Engineer: The target is a cysteine methyltransferase from an Actinomycetes bacterium, possibly just one domain: MLDIIRSLREGEVVTYGDIAHDAGYPGLARHVGHLLASTNEALAWWRVVNSMGRLVPGSEAEQRALLAAEGVLCAGDRVRSANYGRFSSRS

The starting binder is a nanobody, numbered sequentially along its chain: QVQLVESGGALVQPGGSLRLSCAASGFTSNIQRMRWYRQAPGKEREWVAGMTVAGNAISYEDSVKGRFTISRDDARNTVYLQMNSLKPEDTAVYYCNVKMSGNYWGQGTQVTVSS

How does it sit?

Analyst: It has no reliably predicted position on the target. All the structures and binding effects here come from computation rather than measurement.

Engineer: What does the first trial, A57V in the binder's CDR2, do?

Analyst: It is expected to reduce affinity. Neither version docks convincingly, so contacts cannot explain why.

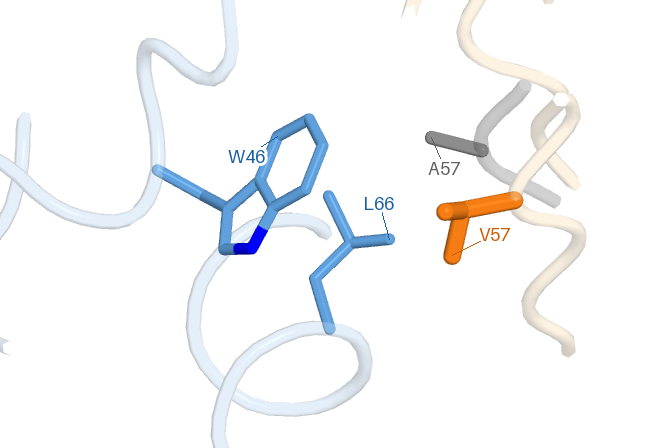
A57V near target W46 and L66, with the old side chain gray, the new one orange and target residues blue. The close-ups each come from a single predicted structure, whose polar contacts are dashed; a bond that most other predictions lack is treated as absent in the text.

Engineer: What about R33S and R35H in CDR1, with N56K in CDR2?

Analyst: This combination is also expected to reduce affinity. The placement remains uncertain, and no single mutation can be blamed.

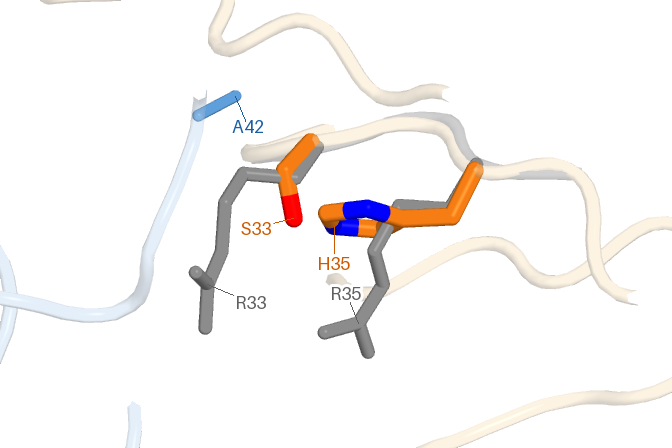
R33S and R35H with target A42, the old binder laid onto the new pose.

Engineer: And R33S alone?

Analyst: It is expected to enhance affinity and becomes the current lead. The nanobody now has a credible pose, although its S33 makes no consistent target contact. Perhaps the long, charged arginine gets in the way of docking.

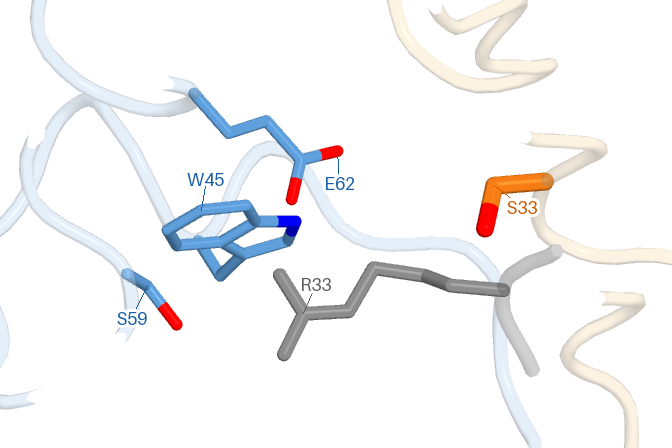
R33S with target W45, S59 and E62.

Engineer: With S33 kept, how does T52E in CDR2 fare?

Analyst: It is expected to enhance affinity greatly, making it the current lead. Threonine rests against target W46 and L66. Glutamate keeps both contacts and reaches target W45, packing against it and forming a hydrogen bond, while binder A57 now meets target W46. The longer reach and polar tip apparently outweigh the like charge of nearby target E62.

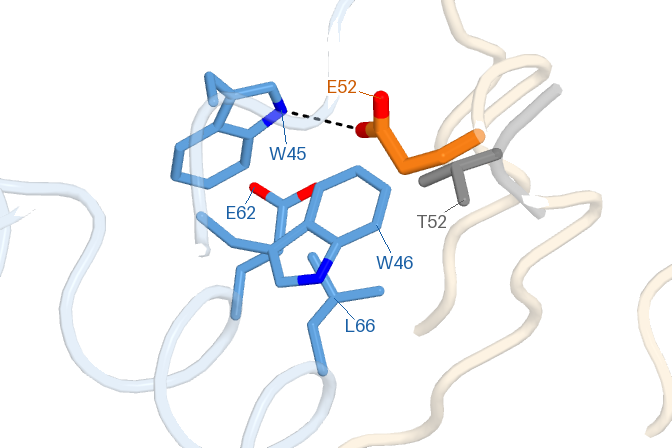
T52E among target W45, W46, E62 and L66.

Engineer: What happens with Q32I in CDR1?

Analyst: Expect it to reduce affinity sharply. Glutamine hydrogen-bonds to the backbone of target T39 and N40 and lies against that loop from N40 to A42. Isoleucine's side chain cannot make such bonds, and the pose becomes uncertain, suggesting that the glutamine is an anchor.

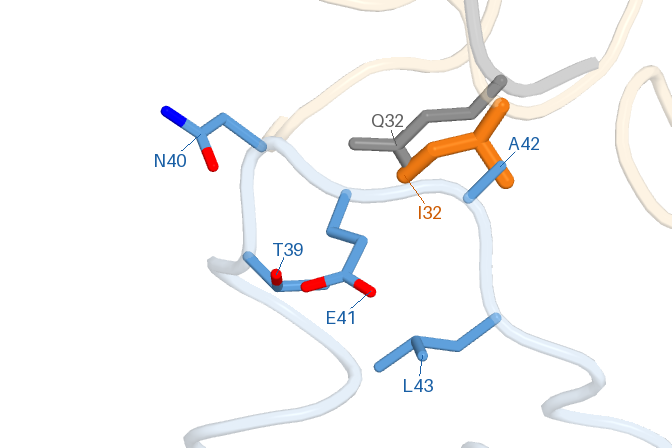
Q32I beside target T39 to L43, the variant laid onto the earlier design's pose.

Engineer: How about Q32V, A54G and A57V together?

Analyst: They are expected to reduce affinity greatly, and no dependable pose remains. Valine removes the binder's amide at 32, glycine removes the methyl at 54 that touches target L43, A44 and W46, and position 57 gets bulkier beside target W46. Losing the glutamine could be enough, but the effects are inseparable here.

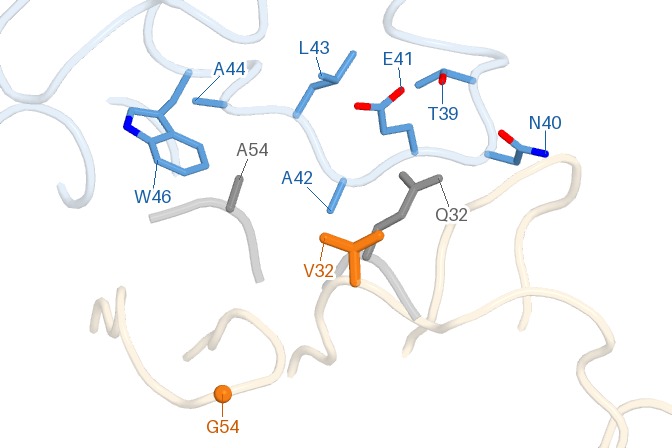
Q32V and A54G with target T39 to A44 and W46, the variant laid onto the earlier design's pose.

Engineer: And Q32R and A54V, with K99I in CDR3?

Analyst: Again the set is expected to reduce affinity steeply, leaving the docking unresolved. In the current lead, binder K99 only grazes target L36 and A37. Arginine can donate hydrogen bonds but may fit the target loop less well than glutamine, though this trial cannot isolate that.

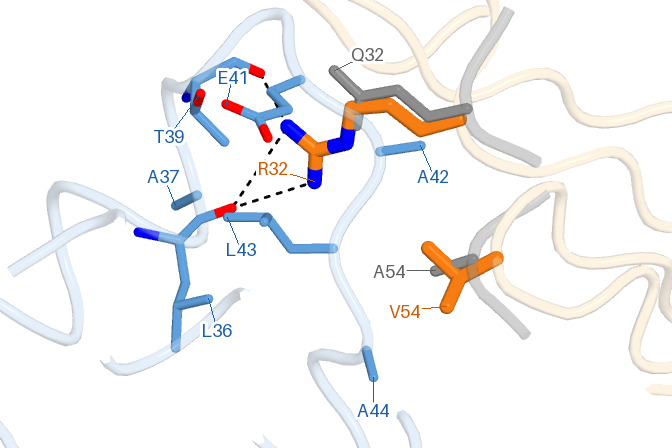
Q32R and A54V near target L36, A37, T39 and E41 to A44.

Engineer: What does A54V do by itself?

Analyst: It is expected to leave affinity about unchanged, so the current lead stays. Valine adds target A42 to alanine's contacts, but binder Q32 loses its bond to the target N40 backbone, and binder A57 leaves target W46. These may cancel out. Valine alone therefore seems unlikely to explain the preceding trial.

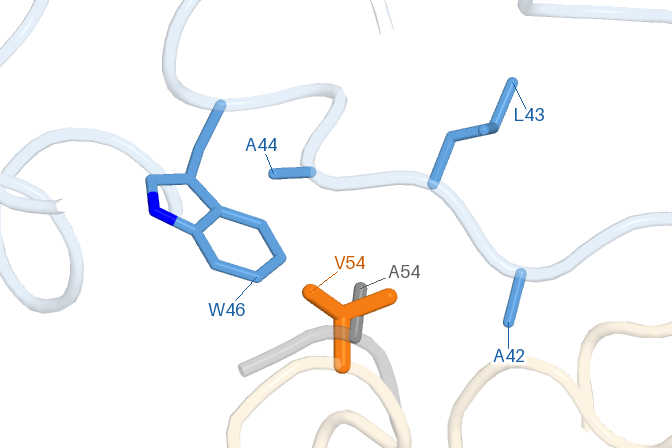
A54V against target A42, L43, A44 and W46.

Engineer: What comes of V53S, A54R and G55E in CDR2?

Analyst: Together they are expected to enhance affinity, and all three enter the current lead. Arginine keeps alanine's packing, adds target A42 and hydrogen-bonds to the backbone of target R6. Where glycine makes no steady contact, glutamate forms a salt bridge with target R47, despite nearby target E70. Serine only brushes target A42, which valine packs against, and binder K99 gains a bond to the target A37 backbone. The new polar links plausibly account for the gain.

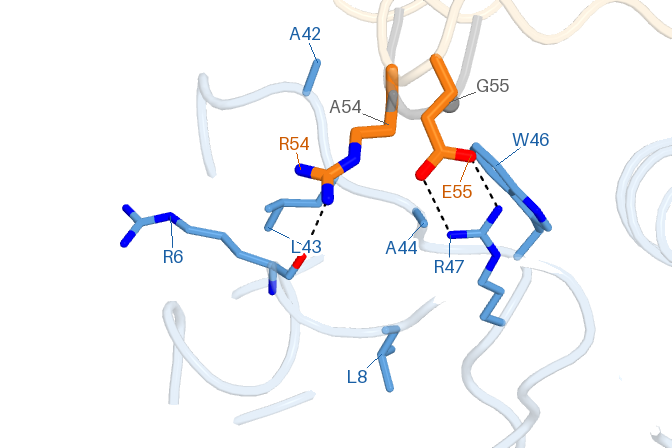
A54R and G55E with target R6, L8, A42 to A44, W46 and R47.

Engineer: From there, what about Q32I, E55R and, in CDR3, S101G?

Analyst: They are expected to reduce affinity severely, with no trustworthy pose. Binder Q32 gives up its backbone bonds, now to target T39 and E41, and arginine at 55 replaces a partner for target R47 with a like charge. Binder S101 only skims target A37 to N40, so the other two mutations are likelier causes.

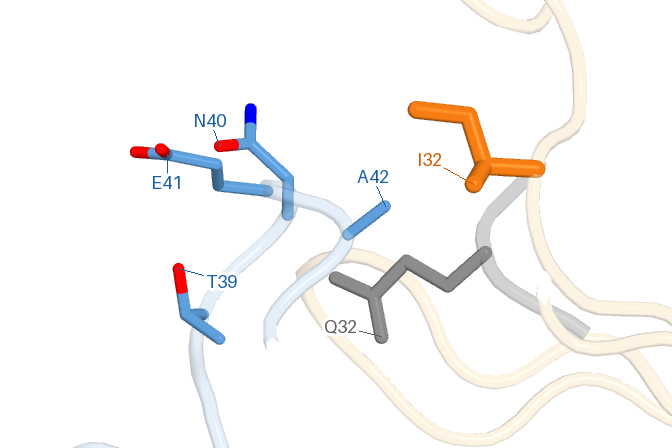
Q32I beside target T39, N40, E41 and A42.

Engineer: What if R54A restores the alanine?

Analyst: That is expected to reduce affinity. Alanine still touches target A42, L43 and W46, but loses target A44 and the bond to the target R6 backbone. This isolates a contribution from the arginine.

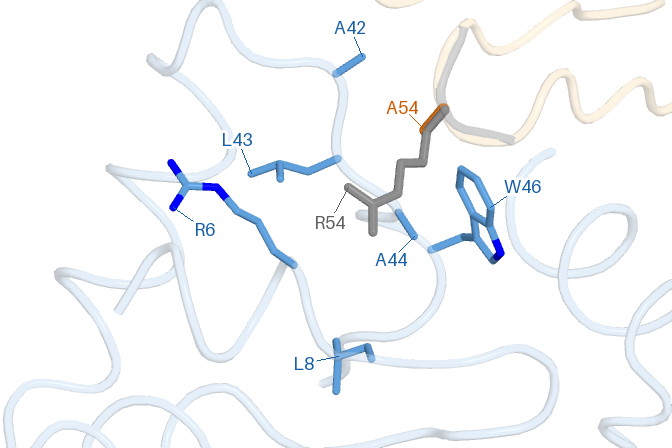
R54A with target R6, L8, A42 to A44 and W46.

Engineer: And R54Y?

Analyst: Tyrosine, too, is expected to reduce affinity. It keeps the same packing partners and the bond to the target R6 backbone, so those contacts don't explain the difference. Binder K99 does lose its bond to target A37, hinting that the rigid ring shifts the fit. Arginine's flexibility or charge may matter.

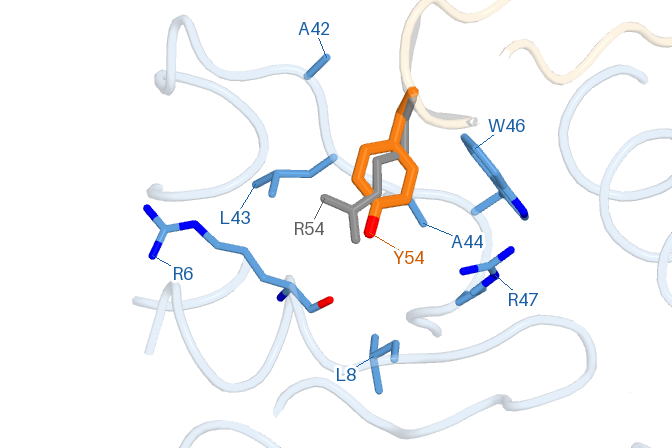
R54Y with target R6, L8, A42 to A44, W46 and R47.

Engineer: How do A57K and S101Q fare?

Analyst: The pair is expected to enhance affinity and joins the current lead. Lysine keeps alanine's contact with target W46 and adds salt bridges to target E10 and E70, while glutamine turns serine's glancing contact into packing on target N40. There are costs: the lysine is near target R47, binder E55 is now near target E10, and binder S59 leaves target A65. Binder Q32 also loses its packing on target N40 and its bond to target E41. The salt bridges may be decisive, but neither mutation is tested alone.

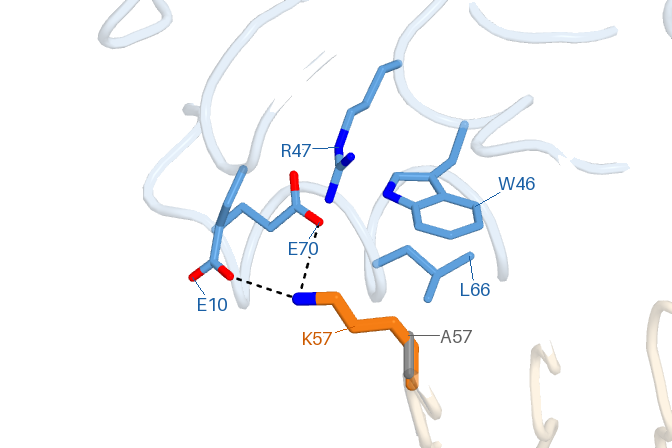
A57K among target E10, W46, R47, L66 and E70.

Engineer: What about E55Q with Q101L?

Analyst: These are expected to reduce affinity substantially. Glutamine at 55 trades the salt bridge with target R47 for a bond to the target A42 backbone and packing on target A44 and W46. Leucine still rests on target N40. Meanwhile, binder Q32 loses its bond to target T39 and its packing on target E41, and binder E52 stops packing on target W45. Relieving repulsion from target E10 and E70 apparently cannot compensate, though either mutation could be responsible.

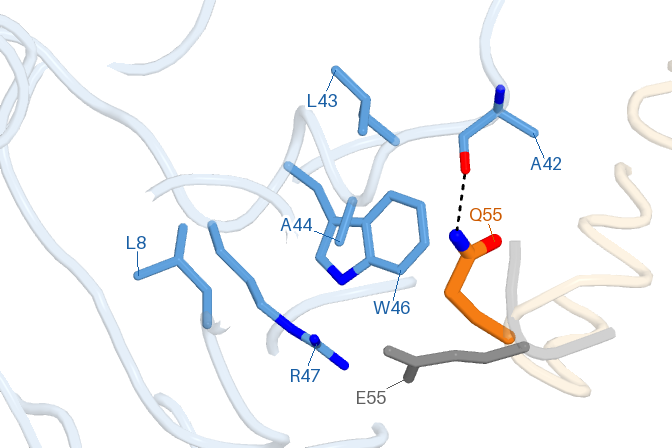
E55Q with target L8, A42 to A44, W46 and R47.

Engineer: What does E52I do?

Analyst: It is expected to reduce affinity. Isoleucine still packs on target W45, W46 and L66 and removes the like charge near target E62. However, the hydrogen bond to target W45 goes, and binder R54 loses contact with target A44. Hydrophobic packing alone seems insufficient to match glutamate.

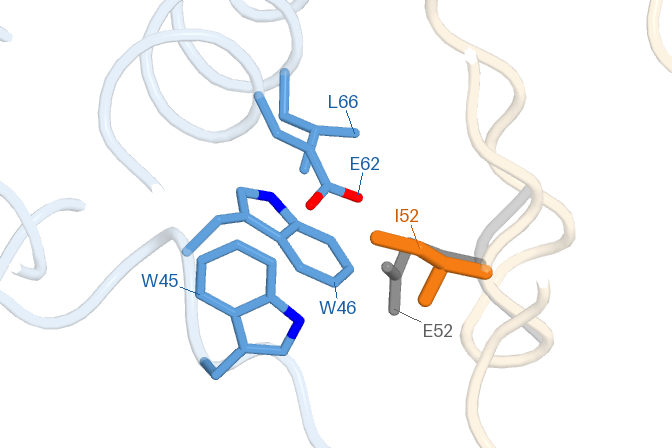
E52I among target W45, W46, E62 and L66.

Engineer: And R54S with S59E, both in CDR2?

Analyst: They are expected to reduce affinity greatly. Serine at 54 loses the bond to the target R6 backbone and contact with target A44. Glutamate at 59 adds target A65 to its packing on target L66, and binder Q32 regains contacts, but the gains appear inadequate. Another negative charge near this acidic helix might also hurt, although the contacts don't show that.

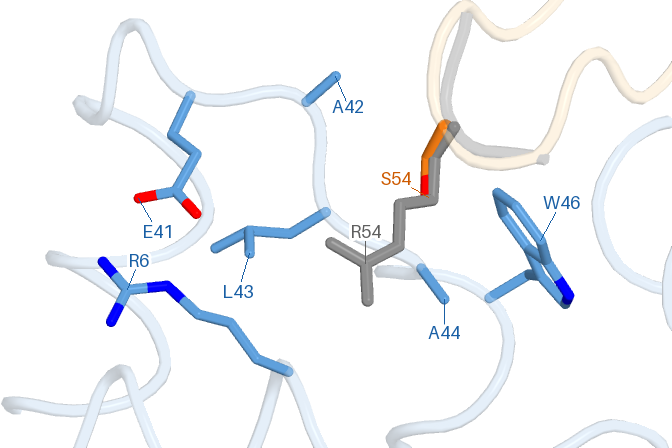
R54S with target R6, E41 to A44 and W46.

Engineer: Which design is best overall?

Analyst: The one carrying R33S, T52E, V53S, A54R, G55E, A57K and S101Q. It has a confidently modelled interface and is expected to bind far more strongly than the start.

Its sequence is: QVQLVESGGALVQPGGSLRLSCAASGFTSNIQSMRWYRQAPGKEREWVAGMESRENKISYEDSVKGRFTISRDDARNTVYLQMNSLKPEDTAVYYCNVKMQGNYWGQGTQVTVSS

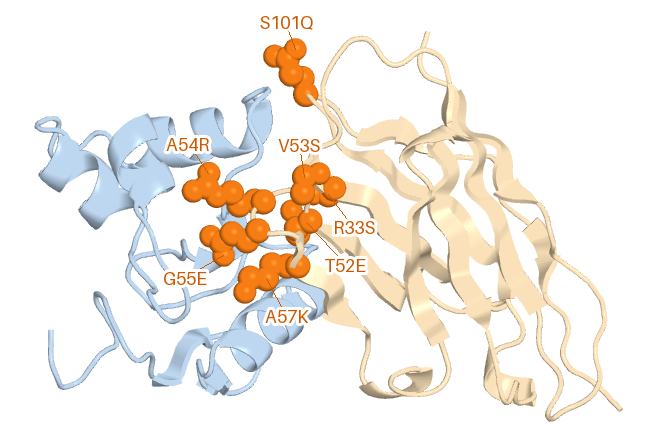
The whole final complex, with the target pale blue, the binder pale orange and side chains that differ from the start as orange spheres.

Engineer: So what does this target want from a binder?

Analyst: The predictions favor a CDR2 that combines packing around target W45 and W46 with polar links. That means glutamate at 52 bonding to target W45, arginine at 54 reaching the target R6 backbone, glutamate at 55 pairing with target R47, and lysine at 57 bridging target E10 and E70. Support for the last two comes from combined mutations.

In CDR1, they favor glutamine at 32 against the target's T39 to A42 loop, and serine over arginine at 33. Binder R35 pairs with target E62, framework W47 and CDR2's S59 rest on the same target helix, and binder K99 and Q101 meet target A37 and N40, though none is tested alone.

The predictions argue against replacing binder Q32, putting a small or aromatic side chain at 54, or trading the charges at 52 and 55 for packing.